The site on this RNA-binding S4 domain-containing protein from Hyphomicrobiales poses a mixed chemical problem. Its strands carry small and branched nonpolar side chains interspersed with arginines, and the adjoining loops bear both positive and negative charges. An antibody Fv must therefore fit a surface on which greasy and charged groups lie side by side. All structures and binding outcomes described here are computed, and none has been measured.

Target sequence: MDRQRLDKWLWHARIVKTRVDAAALVAKGRVRINGMRQTSPGHAVKADDVLTIALDSRVRVLKVTGFVDRRGDAAAGRAIYADLQTPPE

Starting Fv: VH: QVQLQQSGPRLVRPSQTLSLTCAISGDSISKKYVMWSWIRQSPSRGLEWLGRTALYWKRPNDYAVSVKSRITVNPDTSRNQFTLQLNSVTPEDTALYYCARMETEDLDFPFDYWGQGTLVTVSS VL: QSALTQPASVSGSPGQSITISCTGTSSASRRFFGFSWYQQHPDKAPKVLLYDVNQRPSGVSSRFSGSKSGNTASLTISGLQAEDQADYHCSSADYNFRAVFGGGTKLTVL

Folding the sequences together gives this model.
Amino acid sequence: MDRQRLDKWLWHARIVKTRVDAAALVAKGRVRINGMRQTSPGHAVKADDVLTIALDSRVRVLKVTGFVDRRGDAAAGRAIYADLQTPPE
Amino acid sequence: QVQLQQSGPRLVRPSQTLSLTCAISGDSISKKYVMWSWIRQSPSRGLEWLGRTALYWKRPNDYAVSVKSRITVNPDTSRNQFTLQLNSVTPEDTALYYCARMETEDLDFPFDYWGQGTLVTVSS
Amino acid sequence: QSALTQPASVSGSPGQSITISCTGTSSASRRFFGFSWYQQHPDKAPKVLLYDVNQRPSGVSSRFSGSKSGNTASLTISGLQAEDQADYHCSSADYNFRAVFGGGTKLTVL
């Protein structure tokens, strides 16, 4: 698997609780792929894409590192991205 | 309609603490997707971002590495303002200090509103 | 040692077009997204001219335009006017939204 729908990937990565919420987040213009706003929930993401995601309580910046074919546990979700933000020191 | 009004002393002695206040009108310090920053300007270094507070985040503060050991930015929701404290100042901290708002909602990060600036001189 | 490099000065005559460049280091190109430009007249606070490379806030003249190619953002001012004489600063942010600024460019209108 070398690509996946943006909304599905966000849900699989556990960035958003439900697939419907993931699609809504994208449609509202809250996600950029490699700096470009993406409003189509079905737009494909690929490995090494950098996602910027405006959530209610924070903005996240994630590099796509993999894909899964089902939503697993929290560890499975973390395994498909690298968090590019450094914690405040 | 957003306005940022700065106040604070203009002369600070070496080794003391520089303290400035930025009062916000026409907006809320707690507004989602908005970050509140201190930025300074000197002839030798130009514009230099110092740090921010962003109350919509769980860990709202972040600081430039160059000043991280000496700086605090404190929000005050009751007065709708935020402060800069910079400890142990030296003459190299002499600069024109600005507060500014960064808008992040559309993930485009402009500093869209700036305070009027406060020239702070660090001298004996 | 700014991560964004601008020329120290540029000049032009009324009516001309000029371009001011802002170049990030090649090693930092994937860490920066969104470029903004600020105009600063003497004794005034900076004012945003452009954000997200080429977006103009309400009230900013269409004579100001922006572009980006690779790690270099460009501000173009067409139809130069005397009031365009000012300092111009580019800015971007890292993945933690820590802003960085270029060294600034002094524009002289002759």

Binder residues carry H: or L: for the heavy or light chain, and target residues have no prefix. Numbering is sequential along each chain and follows no antibody scheme.

Round 1 tests H:Leu107Thr in CDR-H3, where the leucine lies against Val31, Arg32, Thr52, Ala54 and Val59 and makes a backbone hydrogen bond to Arg32. Predicted affinity is far lower than for the starting design. The variant cannot be placed reliably, but a shorter, more polar side chain probably covers these strands poorly.

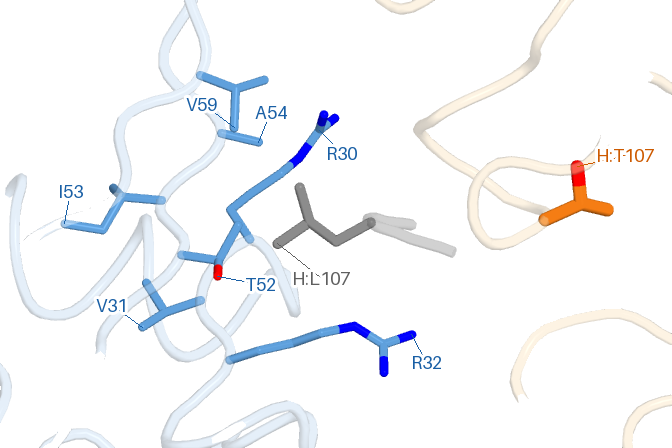
H:Leu107Thr overlaid on the earlier pose, with the old side chain gray, the new one orange, and target residues including Arg32, Thr52 and Val59 blue. Only one of the repeated predictions is pictured each time, with dashes for its possible hydrogen bonds; the discussion ignores those that don't recur across predictions.

Round 2 makes H:Leu107Gly at the same strand-facing position. This design is predicted to bind far worse and has no dependable binding geometry. Glycine presumably leaves the space over the strands unfilled.

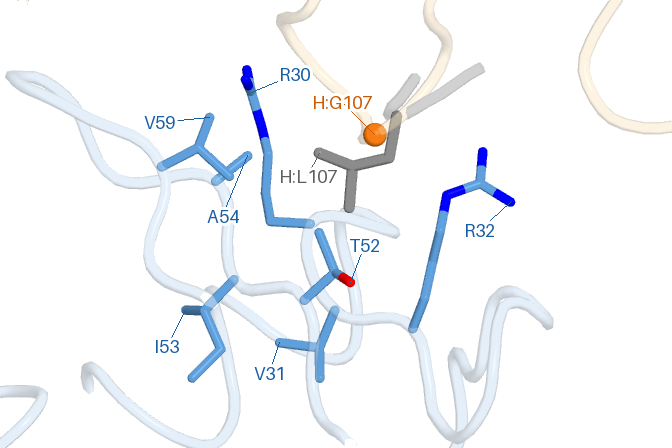
H:Leu107Gly beside target Val31, Arg32, Thr52 and Ala54.

In round 3, H:Trp57Leu replaces a CDR-H2 tryptophan that rests on Arg58 and Val59. Predicted affinity is much lower, so the starting design stays. The modelled complex is too uncertain to read, although leucine likely cannot match the broad face that an indole offers to arginine and valine.

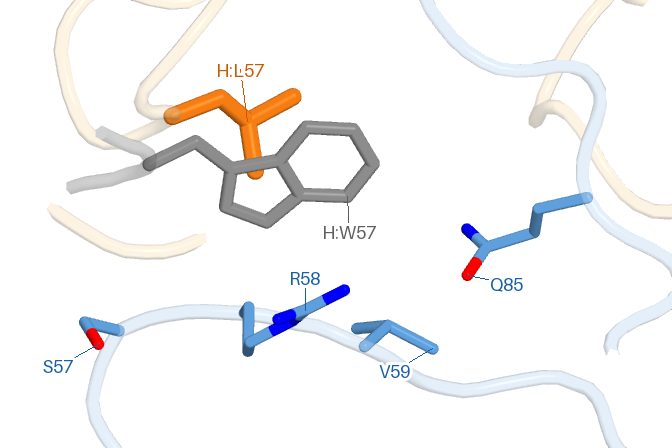
H:Trp57Leu with target Ser57, Arg58, Val59 and Gln85.

Round 4 introduces L:Gly34Val at a CDR-L1 position with no consistent target contact. The variant is predicted to bind better and becomes the best design so far. Valine also makes no lasting contact, but L:Arg30 gains a hydrogen bond to the Leu84 backbone. The benefit may be indirect, with valine restricting the shape of the loop.

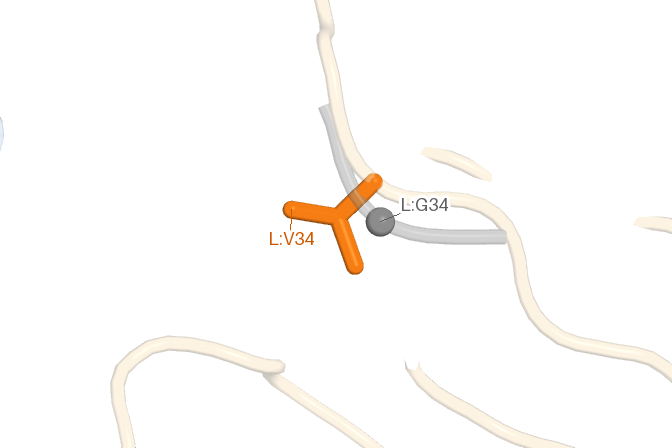
L:Gly34Val, with no target residue near enough to draw.

Round 5 tries H:Asp106Asn in CDR-H3, where the aspartate forms a salt bridge with Arg37 and backbone hydrogen bonds to Arg32 and Arg37. Predicted affinity is essentially unchanged, and the mutation is not kept. The backbone bonds survive without the salt bridge, while H:Asp62 meets Pro88 and H:Tyr33 ceases to lie against Arg30. The charge here appears dispensable.

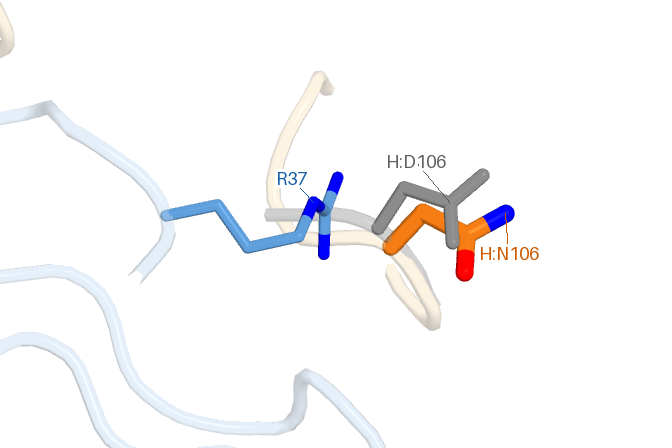
H:Asp106Asn beside target Arg37.

In round 6, L:Phe33Tyr adds a hydroxyl to a CDR-L1 ring that touches Gly35. The variant is predicted to bind about as well as the best design so far, which stays. Tyrosine has no stable contact and H:Leu107 loses its backbone bond to Arg32, suggesting that neither that bond nor the Gly35 contact is decisive.

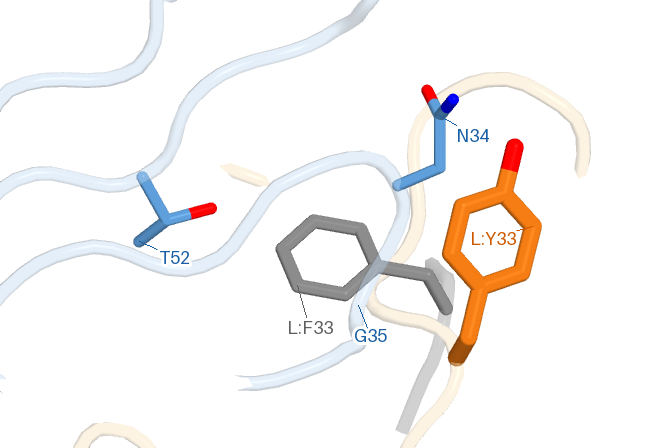
L:Phe33Tyr with target Asn34, Gly35 and Thr52.

Round 7, H:Leu107Glu, puts an acid in place of the leucine that spans the strands beside Arg32. Predicted affinity is far lower, and no trustworthy pose emerges. Even with an arginine nearby, burying a carboxylate against valine and alanine probably costs too much in lost hydration.

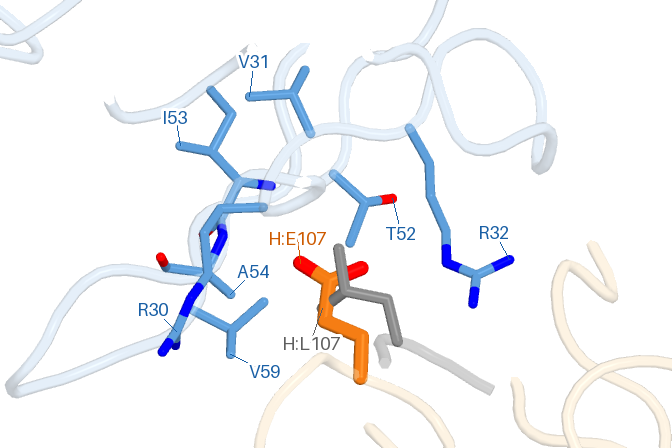
H:Leu107Glu among target Arg30, Arg32, Ala54 and Val59.

Round 8 returns to the ring on Gly35 with L:Phe33Leu. Predicted affinity holds level, and the mutation is set aside. Leucine, like tyrosine, gives up the contact, which again seems to contribute little.

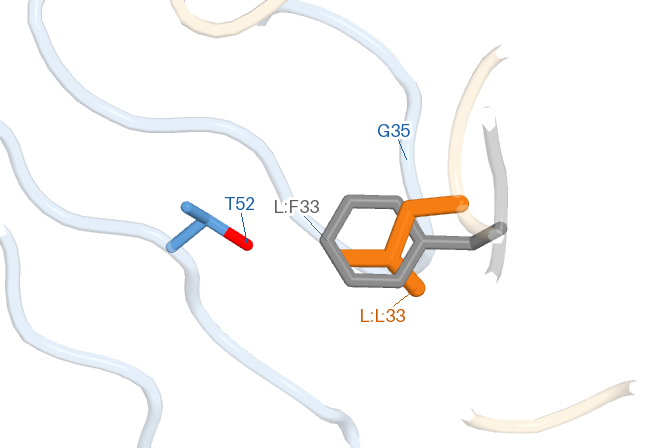
L:Phe33Leu near target Gly35 and Thr52.

In round 9, L:Asn96Ser shortens a CDR-L3 residue that lies against Gln85. The design is predicted to bind worse. Serine only grazes Gln85, H:Lys32 loses its packing and salt bridge with Asp56, and L:Arg30 loses its bond to Leu84. The longer amide may help seat the Fv against this target loop.

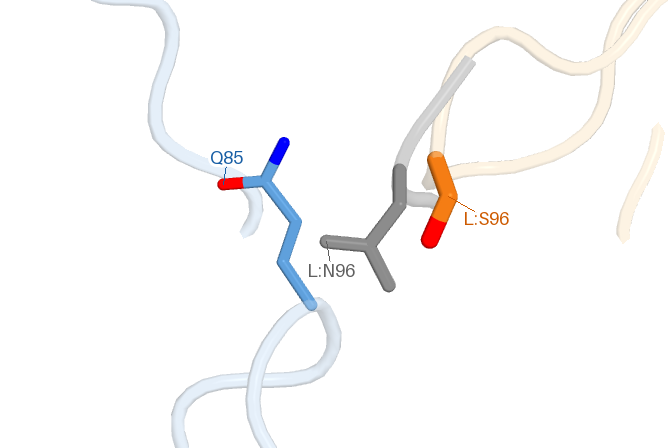
L:Asn96Ser beside target Gln85.

Round 10 tests H:Asp106Tyr, replacing the aspartate that engages Arg32 and Arg37. Predicted affinity is about the same, so aspartate remains. Tyrosine keeps the backbone bonds and leans on Arg30, while L:Asp52 takes up a salt bridge with Arg37. H:Tyr33 also engages Asp56, and L:Arg30 releases Leu84. Together with the asparagine result, this suggests that the position works mainly through its backbone.

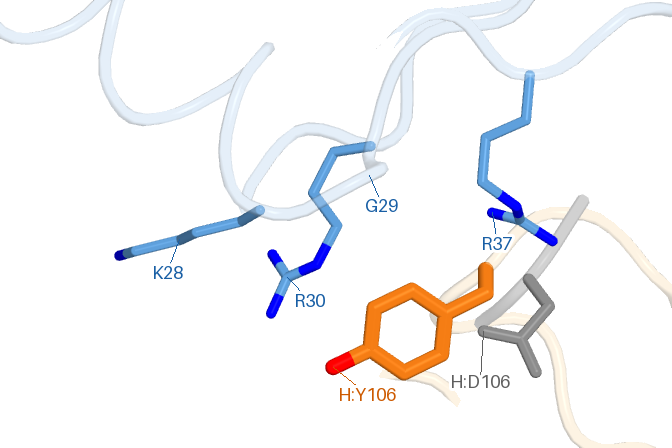
H:Asp106Tyr with target Lys28, Gly29, Arg30 and Arg37.

In round 11, H:Lys32Glu reverses the charge of a CDR-H1 lysine that touches Asp56 and forms a salt bridge with it. The variant is predicted to bind much worse. Its placement is uncertain, but repulsion between the new glutamate and Asp56 is a likely cause.

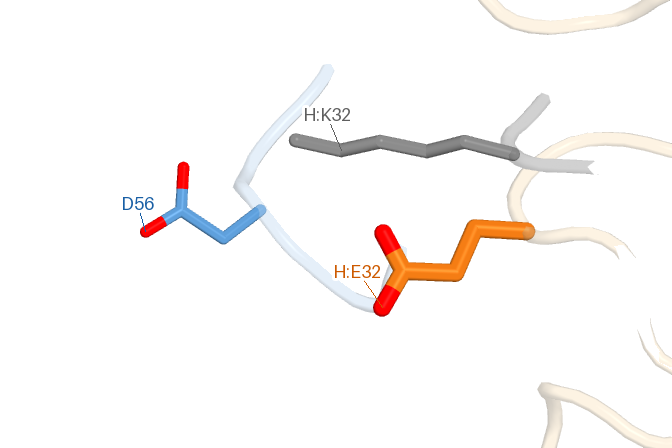
H:Lys32Glu beside target Asp56.

Round 12 makes H:Tyr56Leu in CDR-H2, where the tyrosine just brushes Asp56 and Ser57. Predicted affinity is lower. Leucine retains only a faint contact with Ser57, and although H:Tyr33 settles against Asp56, H:Lys32 parts from that residue and L:Arg30 loses its bond to Leu84. The ring may help position its neighbours despite touching the target so lightly.

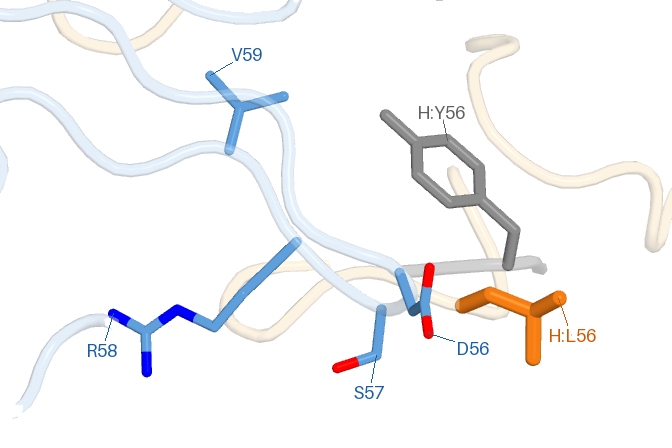
H:Tyr56Leu with target Asp56, Ser57, Arg58 and Val59.

In round 13, L:Phe97Leu replaces a CDR-L3 ring that rests on Val59. Predicted affinity is higher, and the mutation joins L:Gly34Val in the best design so far. Leucine keeps the Val59 contact, H:Leu107 extends to Ile53, and H:Tyr33 packs and hydrogen bonds with Asp56, though the H:Lys32 salt bridge is lost. A smaller nonpolar group may let the surrounding loops fit more closely.

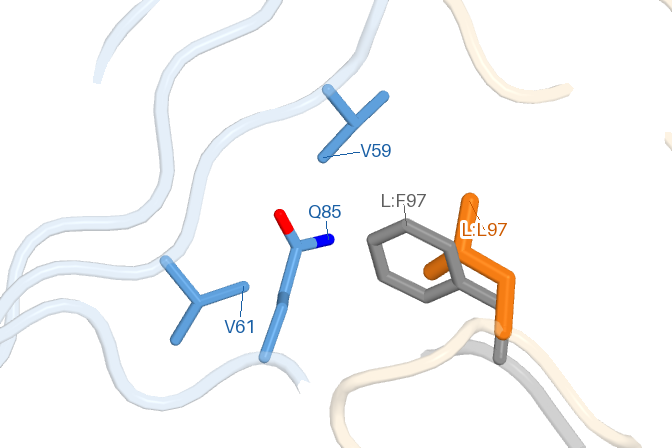
L:Phe97Leu near target Val59, Val61 and Gln85.

Round 14 repeats H:Leu107Thr on this new background, where the leucine's strand contacts include Ile53. Once again the variant is predicted to bind far worse. Threonine hydrogen bonds to Arg32 and touches Thr52 and Ala54, but no longer packs against Val31, Arg32, Ile53 or Val59. Elsewhere, H:Asp106 loses its backbone bond to Arg32 and L:Asn96 meets Thr86. An added hydrogen bond apparently cannot repay the lost nonpolar coverage.

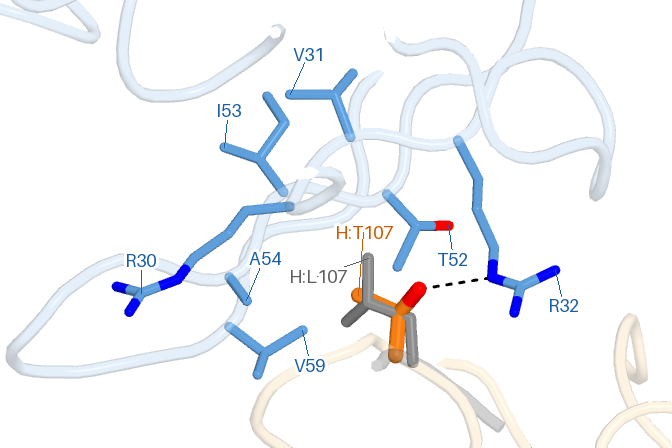
H:Leu107Thr with target Arg32, Thr52, Ile53, Ala54 and Val59.

Round 15 exchanges the same strand-covering leucine through H:Leu107Met. Predicted affinity is comparable, and leucine is retained. Methionine covers most of the same surface and reaches Arg30, while giving up Val59 and the backbone bond to Arg32, and H:Tyr33 stops packing against Asp56. Sufficient nonpolar bulk seems to matter more than exact shape.

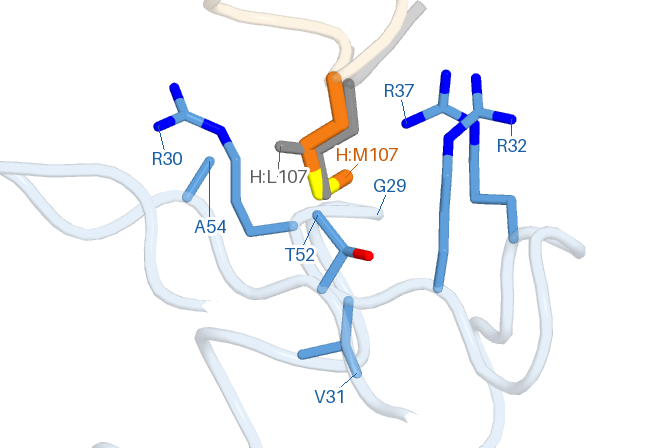
H:Leu107Met among target Arg30, Val31, Arg32, Thr52 and Ala54.

In round 16, L:Gln55Lys alters a CDR-L2 residue with no persistent target contact. The design is predicted to bind about equally well and is not carried forward. Lysine sits near the like charges of Arg32 and Arg37, perhaps tolerated because it can remain solvated.

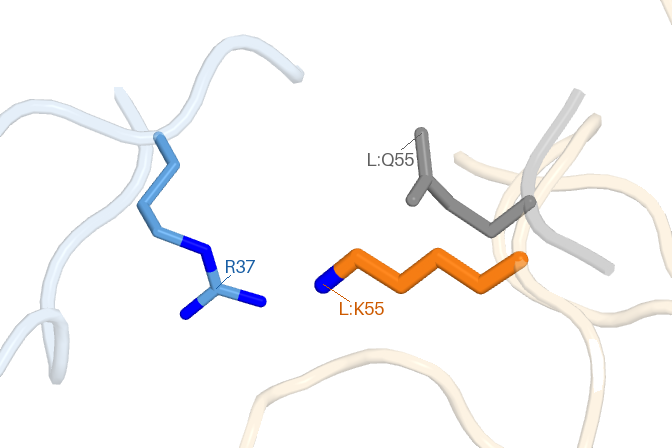
L:Gln55Lys near target Arg37.

Round 17 applies H:Leu107Ser to the leucine lying across Val31, Ala54, Val59 and their neighbours. Predicted affinity is much lower. The complex cannot be modelled with confidence, but serine, like threonine, is probably too small and polar for this patch.

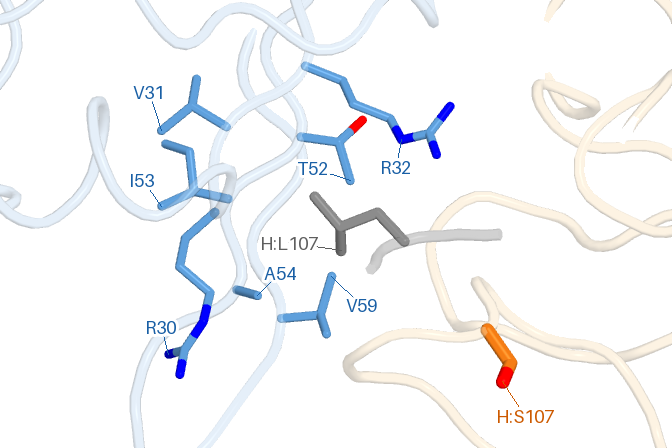
H:Leu107Ser overlaid on the earlier pose, with target Val31, Arg32, Ala54 and Val59.

Round 18 tests H:Thr104Ile at a CDR-H3 position that makes no regular contact with the target. The variant is predicted to bind better, and the mutation is kept. Isoleucine lightly touches Val59, H:Lys32 regains its salt bridge with Asp56, and H:Tyr33 no longer packs against that aspartate. Extra nonpolar surface near Val59 may help, although so faint a contact does not fully explain the gain.

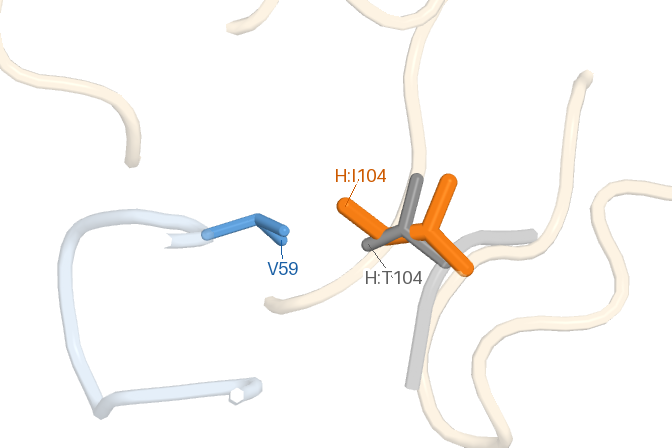
H:Thr104Ile beside target Val59.

The best design overall combines L:Gly34Val, L:Phe97Leu and H:Thr104Ile. Its predicted affinity is far higher than that of the starting Fv, and its interface is modelled with moderate confidence.

Final Fv: VH: QVQLQQSGPRLVRPSQTLSLTCAISGDSISKKYVMWSWIRQSPSRGLEWLGRTALYWKRPNDYAVSVKSRITVNPDTSRNQFTLQLNSVTPEDTALYYCARMEIEDLDFPFDYWGQGTLVTVSS VL: QSALTQPASVSGSPGQSITISCTGTSSASRRFFVFSWYQQHPDKAPKVLLYDVNQRPSGVSSRFSGSKSGNTASLTISGLQAEDQADYHCSSADYNLRAVFGGGTKLTVL

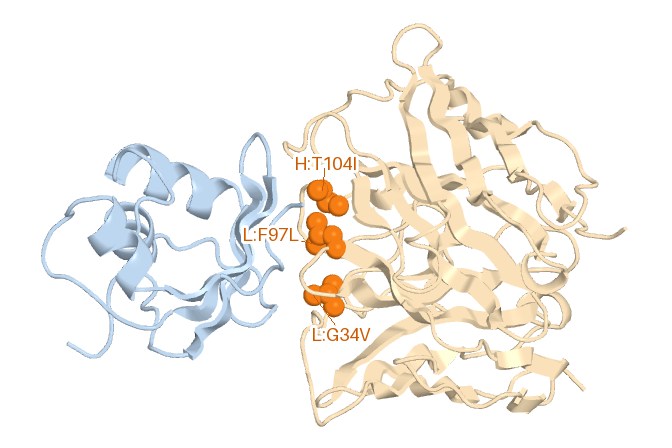
The whole final complex, with the target pale blue, the binder pale orange and the side chains that differ from the start as orange spheres.

For this target, the predictions favor a sizeable nonpolar side chain at H:107, leucine or methionine, over the strand surface around Thr52, Ile53 and Ala54, along with the broad ring of H:Trp57 on Arg58 and Val59. Near Val59 they also prefer leucine to phenylalanine at L:97 and isoleucine to threonine at H:104. At the target's loops they favor the positive H:Lys32 and aromatic H:Tyr56 by Asp56, and the amide of L:Asn96 by Gln85 and Thr86. Valine is preferred to glycine at L:34, probably for indirect reasons. H:Glu105 and L:Asp52 pair with the target's arginines and L:Tyr95 covers Val61 and Leu84, but their importance is untested, while H:106, L:33 and L:55 tolerate the replacements tried. The predictions argue most strongly against small, polar or acidic residues at H:107, an acid at H:32 and leucine at H:57, and less strongly against leucine at H:56 and serine at L:96.